The target is a thioesterase domain-containing protein from Deltaproteobacteria bacterium RBG_16_54_11.

Target sequence: MEITSTDMEQFNENPLYRTLGIRILEVGKGSARGLLEPTEIVCWPFPGQPHGGILYTLMDTTMAWAILSGLESGYNCATIHLDIQYTAPAKGKRFYCVSKTVFRAGRIHFMQGEVRDAEERLVAMAQGTFRVIKIDR

Starting minibinder sequence: GFSVEEQKQVIRRQMSLIVAALDANSGERGARELARIIGDDLDEAAASDDPNINDEQRALWREYAAKHLAVAAK

Computed backbone of the complex, before any changes:
Amino acid sequence: MEITSTDMEQFNENPLYRTLGIRILEVGKGSARGLLEPTEIVCWPFPGQPHGGILYTLMDTTMAWAILSGLESGYNCATIHLDIQYTAPAKGKRFYCVSKTVFRAGRIHFMQGEVRDAEERLVAMAQGTFRVIKIDR
Amino acid sequence: GFSVEEQKQVIRRQMSLIVAALDANSGERGARELARIIGDDLDEAAASDDPNINDEQRALWREYAAKHLAVAAK
């Protein structure tokens, strides 16, 4: 699947991403890069620090795009398991997620993700297991 | 990228965590059904003709397929 800048803008125009401050910046075959610019409503209980669940969401959705970018149209994926390690306080206005495919076992995809702040400090890592499903048409 | 050994470590870790959680909750129909789905998917992957999949990978997938299907049978 070839993804253009116009396609990326359409994919990024949804209420979840807008509410949370998430954008997908790049997709490659089996990889993806995302950005979080947290809105004020997600910075609780510490002002200026996005809630850990938002970092989880950033990695989950970025991993999903990494998977979908390597598939033909007509497929989606569902998260089976995603665990995260929070390695440093997430302070700042910009956070970057990189997700990559570790291995594909048929429909089961194993993913790795990390989130770094604007100074490239690692603030979270995640390991995800996803199932690819064919969309019924 | 990921070496073969790194790939195996990730697969074992993730599959062990998943199957243990589903087994601990095997009284729940949803946990048994997910275990069946994963087990069937892994068996299908192990049976594929893909020339890029070696015998060690197939054995690993069959190992975890069997573990998930055992949970599904409870």
């Amino acid at each position: 699947m070839e993804i253009t800048s116009t396609d990326m803008e359409q994919f990024n125009e949804n209420p979840l991403y807008r509410t949370l401050g998430i954008r997908i910046l790049e997709v490659g075959k089996g990889s993806a890069r995302g950005l979080l610019e947290p809105t004020e409503i997600v910075c609780w209980p510490f002002p200026g620090q996005p809630h850990g669940g938002i970092l989880y969401t950033l990695m989950d959705t970025t991993m999903a795009w990494a998977i979908l970018s390597g598939l033909e149209s007509g497929y989606n994926c569902a998260t089976i398991h995603l665990d995260i390690q929070y390695t440093a306080p997430a302070k700042g206005k910009r956070f970057y997620c990189v997700s990559k495919t570790v291995f594909r076992a048929g429909r089961i995809h194993f993913m790795q993700g990390e989130v770094r702040d604007a100074e490239e400090r690692l603030v979270a890592m995640a390991q995800g297991t996803f199932r690819v499903i064919k969309i019924d048409r | 990228g990921f070496s073969v050994e790194e790939q195996k470590q990730v697969i074992r870790r993730q599959m062990s965590l998943i199957v243990a959680a589903l087994d601990a909750n095997s009284g729940e129909r949803g946990a048994r059904e997910l275990a069946r789905i994963i087990g069937d998917d892994l068996d299908e992957a192990a049976a594929s003709d893909d020339p890029n999949i070696n015998d060690e990978q197939r054995a690993l997938w069959r190992e975890y397929a069997a573990k998930h299907l055992a949970v599904a049978a409870k």

All structures and binding effects described here were predicted by computation, and none is an experimental measurement.

The first variant gave the binder tyrosine in place of Phe2, isoleucine in place of Asp41 and lysine in place of Glu44. Phe2 had rested against target Val102 and Gln112, while both acids formed salt bridges with target Arg107, and Asp41 also with Arg131. The combination was predicted to diminish binding sharply, and no reliable pose emerged. Lost charge pairing is a plausible cause, though the mutations were not separated.

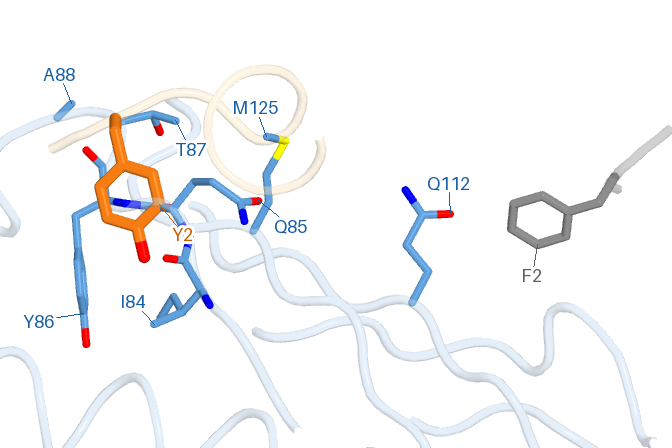
Tyrosine in place of Phe2, overlaid on the starting pose near target Gln85, Tyr86 and Gln112, with the old side chain gray, the new one orange and target residues blue. In every panel, a dashed line is a polar contact in that particular model; a bond that most other predictions lack is treated as absent in the text.

Lysine in place of Met15 altered a residue of the binder's first helix that lay against target Phe110. The calculation strongly disfavored it and could not place the binder with confidence. A charged amine probably suits this nonpolar contact poorly.

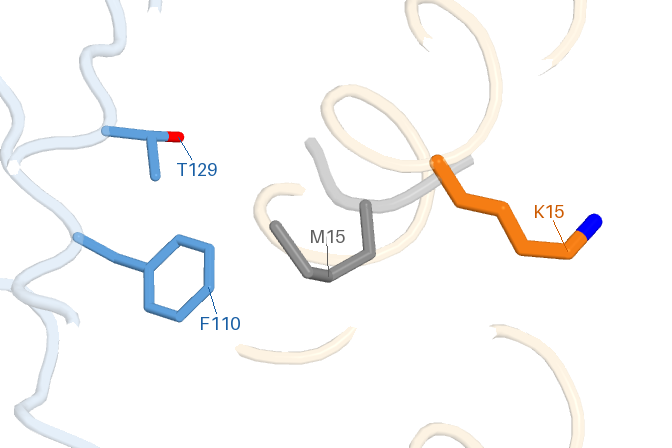
Lysine in place of Met15, with target Phe110 and Thr129.

Methionine in place of Phe2, isoleucine in place of Gln7 and methionine in place of Val10 changed binder residues that all touched target Val102. Gln7 also hydrogen-bonded to its backbone and contacted target Phe103. Predicted binding was essentially unchanged, and the starting design remained the running best. Ile7 kept the packing without the hydrogen bond, Met2 retained Val102, and Met10 reached target Phe110 and Gln127. That bond appeared dispensable, at least in this combination.

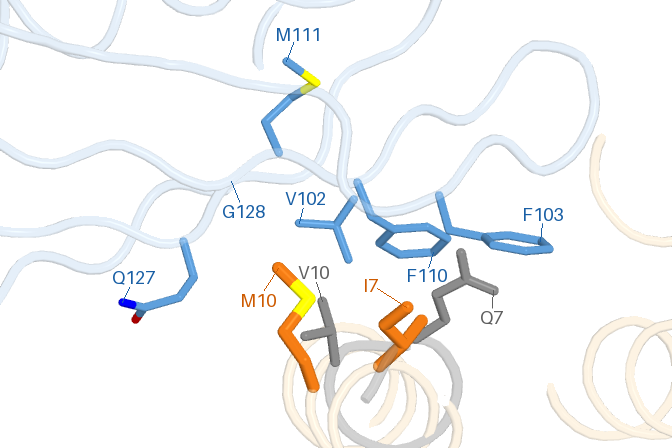
Methionine in place of Val10 and isoleucine in place of Gln7, with target Val102, Phe103, Phe110 and Gln127.

In the binder's third helix, histidine in place of Gln57 modified a contact with target Phe103. This mutation was predicted to stabilize the complex, and the variant became the running best. His57 touched the same residue. Its flat imidazole may fit the phenyl ring better than a flexible amide did, although the contacts alone did not explain the gain.

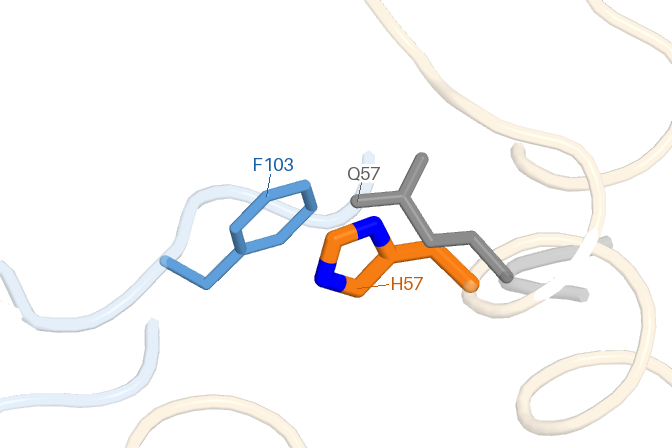
Histidine in place of Gln57, with target Phe103.

Tyrosine in place of Leu42 enlarged a residue of the binder's second helix that only grazed target Ala105 and Ile108. The complex was predicted to be greatly destabilized. Tyr42 did settle against Ile108, and binder Trp61 gained contact with target Phe110, so the cost was not evident from the contacts. The ring may have crowded the binder's own helices.

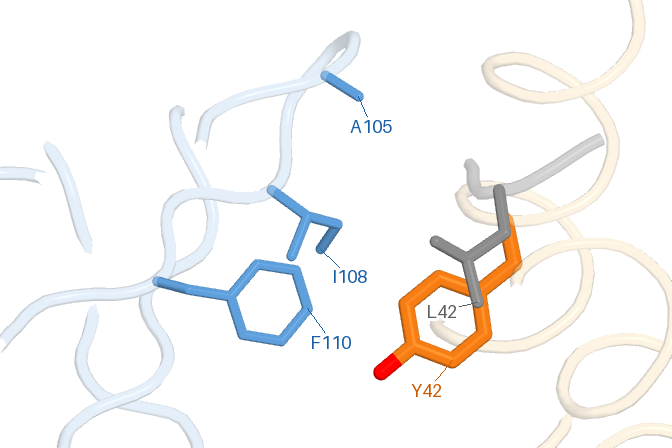
Tyrosine in place of Leu42, with target Ala105, Ile108 and Phe110.

Next came tryptophan in place of Gln7, the binder residue that lay against target Val102 and Phe103 and bonded to the Val102 backbone. It was heavily disfavored by the calculation. Trp7 touched only Phe103, and binder Gln14 shifted its backbone hydrogen bond from target Gln127 to Thr129. Since isoleucine had been tolerated, bulk and the lost packing on Val102 were likelier causes than the missing bond at position 7.

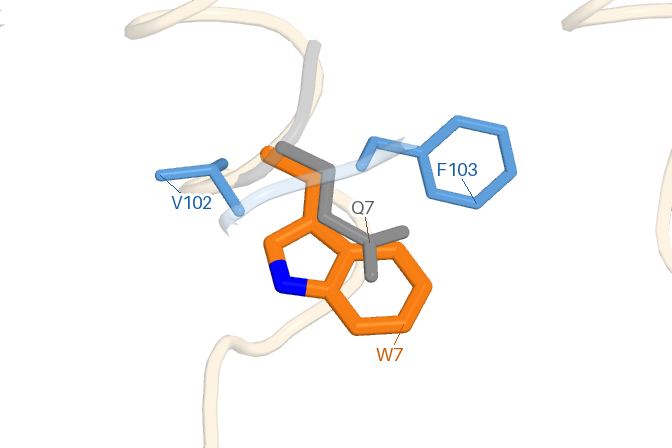
Tryptophan in place of Gln7, with target Val102 and Phe103.

Another variant combined tyrosine in place of Phe2, leucine in place of Ile11 and isoleucine in place of Met15. Phe2 had contacted target Val102 and Gln112, Ile11 target Phe103 and Phe110, and Met15 that same Phe110. Predicted binding diminished steeply, and the binder's position became uncertain. The mutations were chemically conservative, which suggests sensitivity to shape, but none could be singled out.

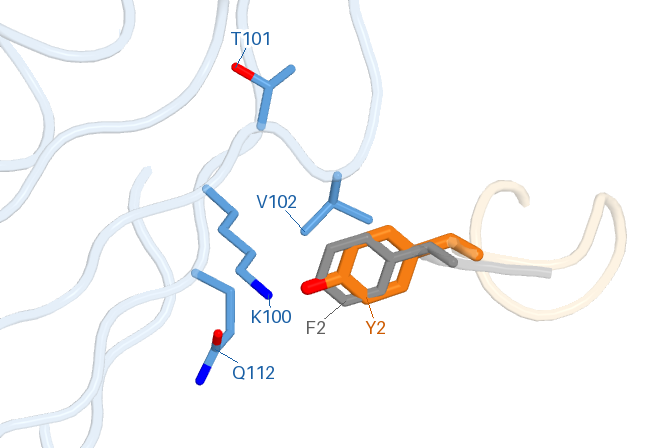
Tyrosine in place of Phe2, with target Lys100, Thr101, Val102 and Gln112.

Valine in place of Ala45 added bulk where the binder's second helix met target Ala105. The calculation neither favored nor disfavored it, and it was not carried forward. Val45 kept the contact, while binder Leu42 gained one with target Ile108. There seemed to be room for a small branched side chain, but little reward.

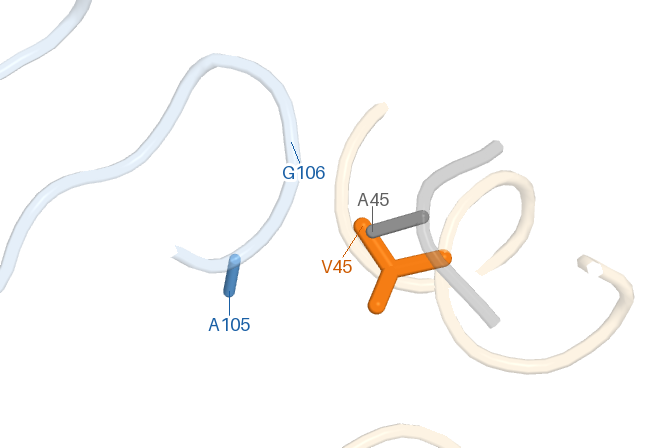
Valine in place of Ala45, with target Ala105 and Gly106.

The binder's first helix then received tyrosine in place of Val10, phenylalanine in place of Ile11 and tyrosine in place of Arg13. Val10 had touched target Val102, and Ile11 target Phe103 and Phe110; Arg13 had formed a salt bridge with target Asp83 and a hydrogen bond with Gln127. Together the mutations were predicted to destabilize the complex. All the new rings found contacts, and Tyr13 hydrogen-bonded to Asp83, but binder His57 and Trp61 lost Phe103. The added bulk may have displaced the third helix.

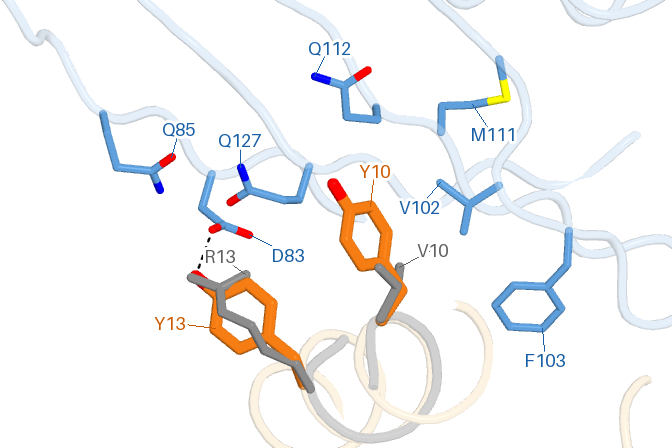
Tyrosine in place of both Val10 and Arg13, with target Asp83, Val102, Gln112 and Gln127.

Methionine in place of Phe2, beside target Val102 and Gln112, was combined with alanine in place of Asp41 and glutamine in place of Glu44, the binder acids facing target Arg107 and Arg131. This variant was strongly disfavored by the calculation. Met2 kept Val102, Ala41 touched only target Ile108, and Gln44 had no lasting partner. Because Met2 had been tolerated in an earlier combination, the vanished salt bridges were the likelier explanation.

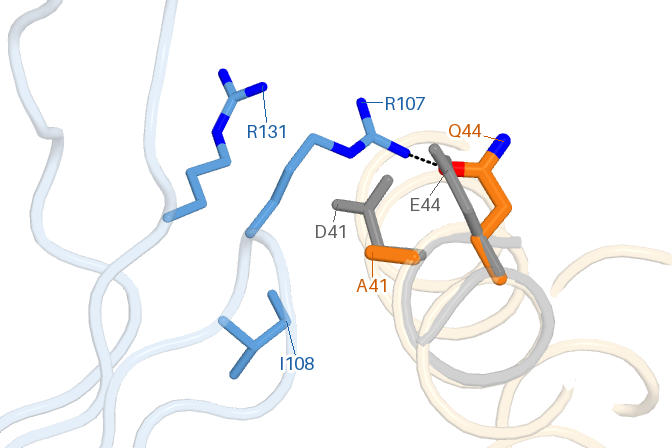
Alanine in place of Asp41 and glutamine in place of Glu44, with target Arg107, Ile108 and Arg131.

Tyrosine in place of Ile38 changed an aliphatic contact between the binder's second helix and target Ile80. A large loss of binding was predicted, with no dependable pose. The long, polar-tipped ring probably could not fit the space that isoleucine filled.

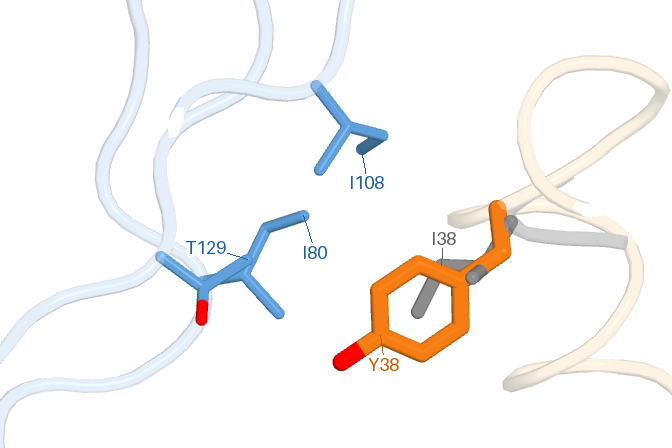
Tyrosine in place of Ile38, with target Ile80, Ile108 and Thr129.

A further variant carried arginine in place of Phe2, threonine in place of Ile11 and tyrosine in place of Gln14. Phe2 had lain against target Val102 and Gln112, and Ile11 against target Phe103 and Phe110. Gln14 had touched Phe110 and hydrogen-bonded to target Thr129 and the Gln127 backbone. The mutations were predicted to destabilize the complex severely, leaving its arrangement unresolved. Reduced nonpolar packing and crowding at position 14 could each have contributed.

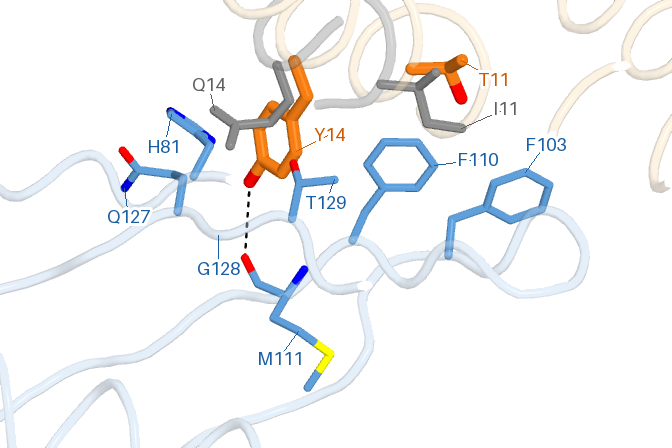
Tyrosine in place of Gln14 and threonine in place of Ile11, with target Phe103, Phe110, Gln127 and Thr129.

Methionine in place of Gln14 came with valine in place of Ile37 and glutamate in place of Asp41. Gln14 had bonded to target Gln127 and Thr129, Ile37 had leaned on target Arg131, and Asp41 had paired with both Arg107 and Arg131. The calculation disfavored the variant by a wide margin. Met14 packed broadly without hydrogen bonding, and Val37 kept its contact. Glu41 formed no salt bridge, and binder Glu44 lost its own. The polar pairs may thus depend on geometry as well as charge.

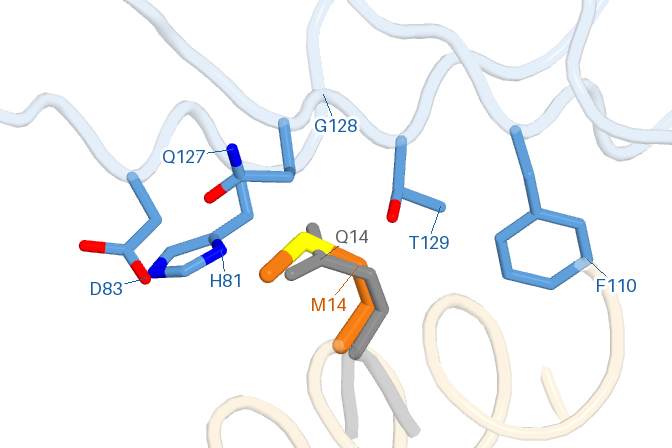
Methionine in place of Gln14, with target His81, Asp83, Phe110, Gln127 and Thr129.

Aspartate in place of Met15 again changed the binder residue lying against target Phe110. It was predicted to diminish binding greatly. Asp15 still touched the ring, presumably at the cost of stripping water from its carboxylate. Taken with the lysine result, this suggested that neither charge suited the site.

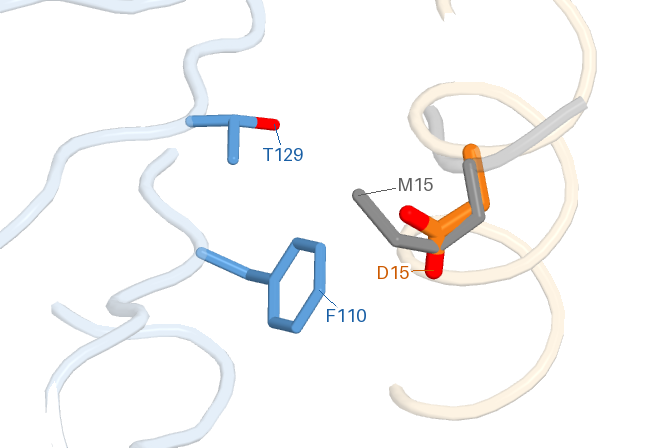
Aspartate in place of Met15, with target Phe110 and Thr129.

With asparagine in place of Arg13, the binder changed the residue paired with target Asp83 and Gln127. Predicted binding stayed about level, and the running best was retained. Asn13 made no persistent contact, but binder Gln14 picked up hydrogen bonds to Asp83 and the target Thr129 backbone while releasing the Gln127 backbone. This rearrangement may have offset the lost salt bridge.

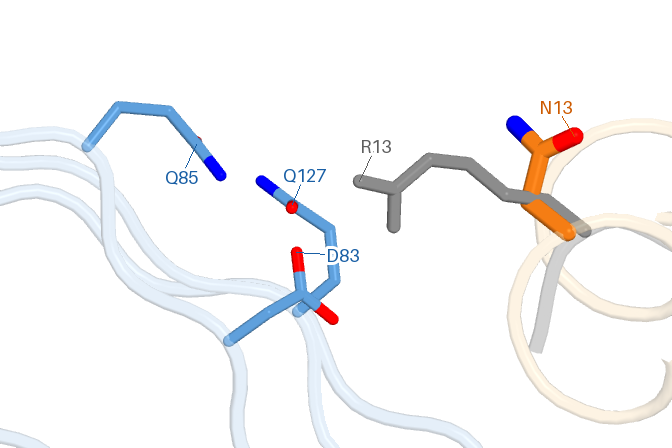
Asparagine in place of Arg13, with target Asp83, Gln85 and Gln127.

Serine in place of Ile18 shortened a binder side chain nestled against target Ile80, His81 and Thr129. The calculation disfavored it. Ser18 only brushed His81, and farther along the helix, binder Gln7 lost its hydrogen bond and Ile11 lost target Phe103. Isoleucine's nonpolar bulk probably helped seat the whole helix.

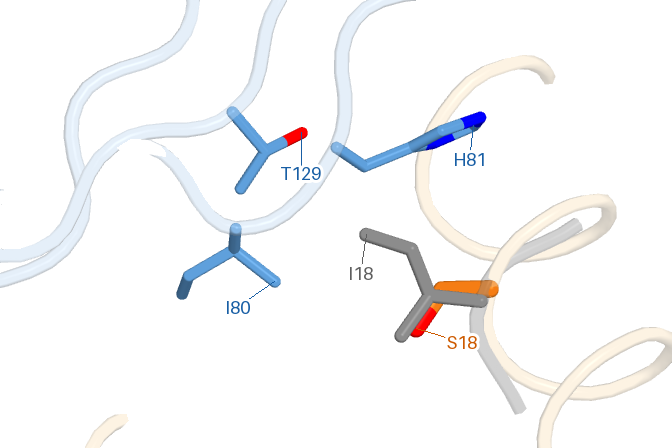
Serine in place of Ile18, with target Ile80, His81 and Thr129.

Asparagine in place of Val4 and arginine in place of Gln9, binder positions without regular target contacts, accompanied leucine in place of Trp61, which had touched target Phe103 and Ala105. The variant was predicted to boost binding substantially and became the running best. Asn4 and Arg9 likewise found no stable partners. Leu61 kept only Ala105, while binder Ile53 gained Phe103, Phe2 gained target Lys100, and Gln14 lost its bond to the target Gln127 backbone. The smaller leucine may have let the binder settle more comfortably, but the other mutations could have acted through its fold, so the credit could not be assigned.

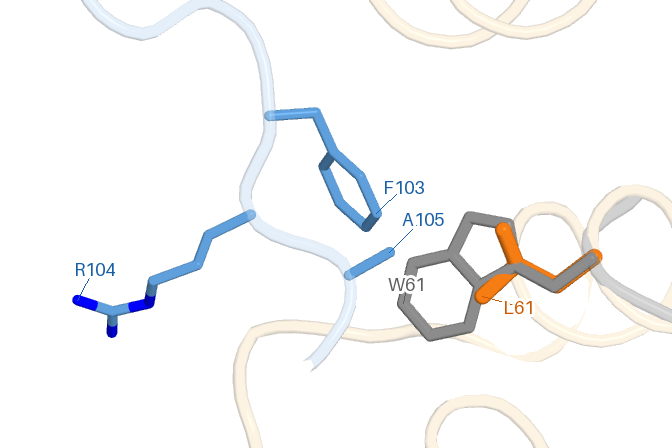
Leucine in place of Trp61, with target Phe103, Arg104 and Ala105.

This variant, carrying Asn4, Arg9, His57 and Leu61, was the best overall. It was strongly favored over the starting design, and its interface was predicted with confidence.

Final sequence: GFSNEEQKRVIRRQMSLIVAALDANSGERGARELARIIGDDLDEAAASDDPNINDEHRALLREYAAKHLAVAAK

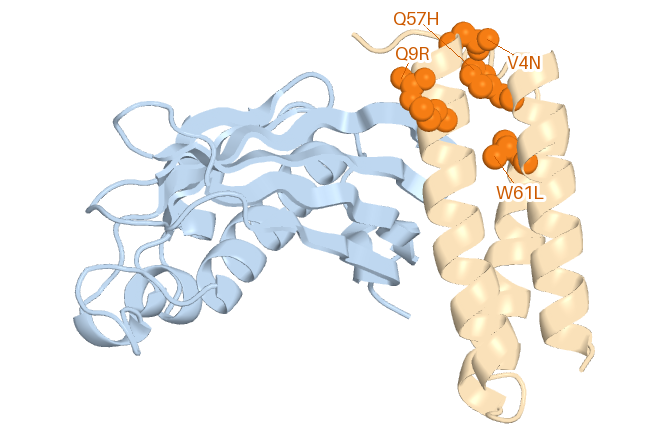
The final complex, with the target pale blue, the binder pale orange and the side chains that differ from the start shown as orange spheres.

The predictions favored a binder that covered the target's strands with closely fitted, mostly nonpolar side chains: Phe2 and Val10 at target Val102, Ile11 and Met15 at Phe110, and Ile18 and Ile38 at Ile80. Around target Phe103 and Ala105, they favored binder His57 and, within a combination, Leu61. They also supported keeping binder Asp41 and Glu44 opposite the target's arginines and Gln14 bonded to target Thr129, although these were changed only alongside other mutations. Binder positions 13 and 45 were more forgiving. The calculation argued against charge at position 15, a small polar residue at 18, and large aromatic rings at 7, 38 and 42.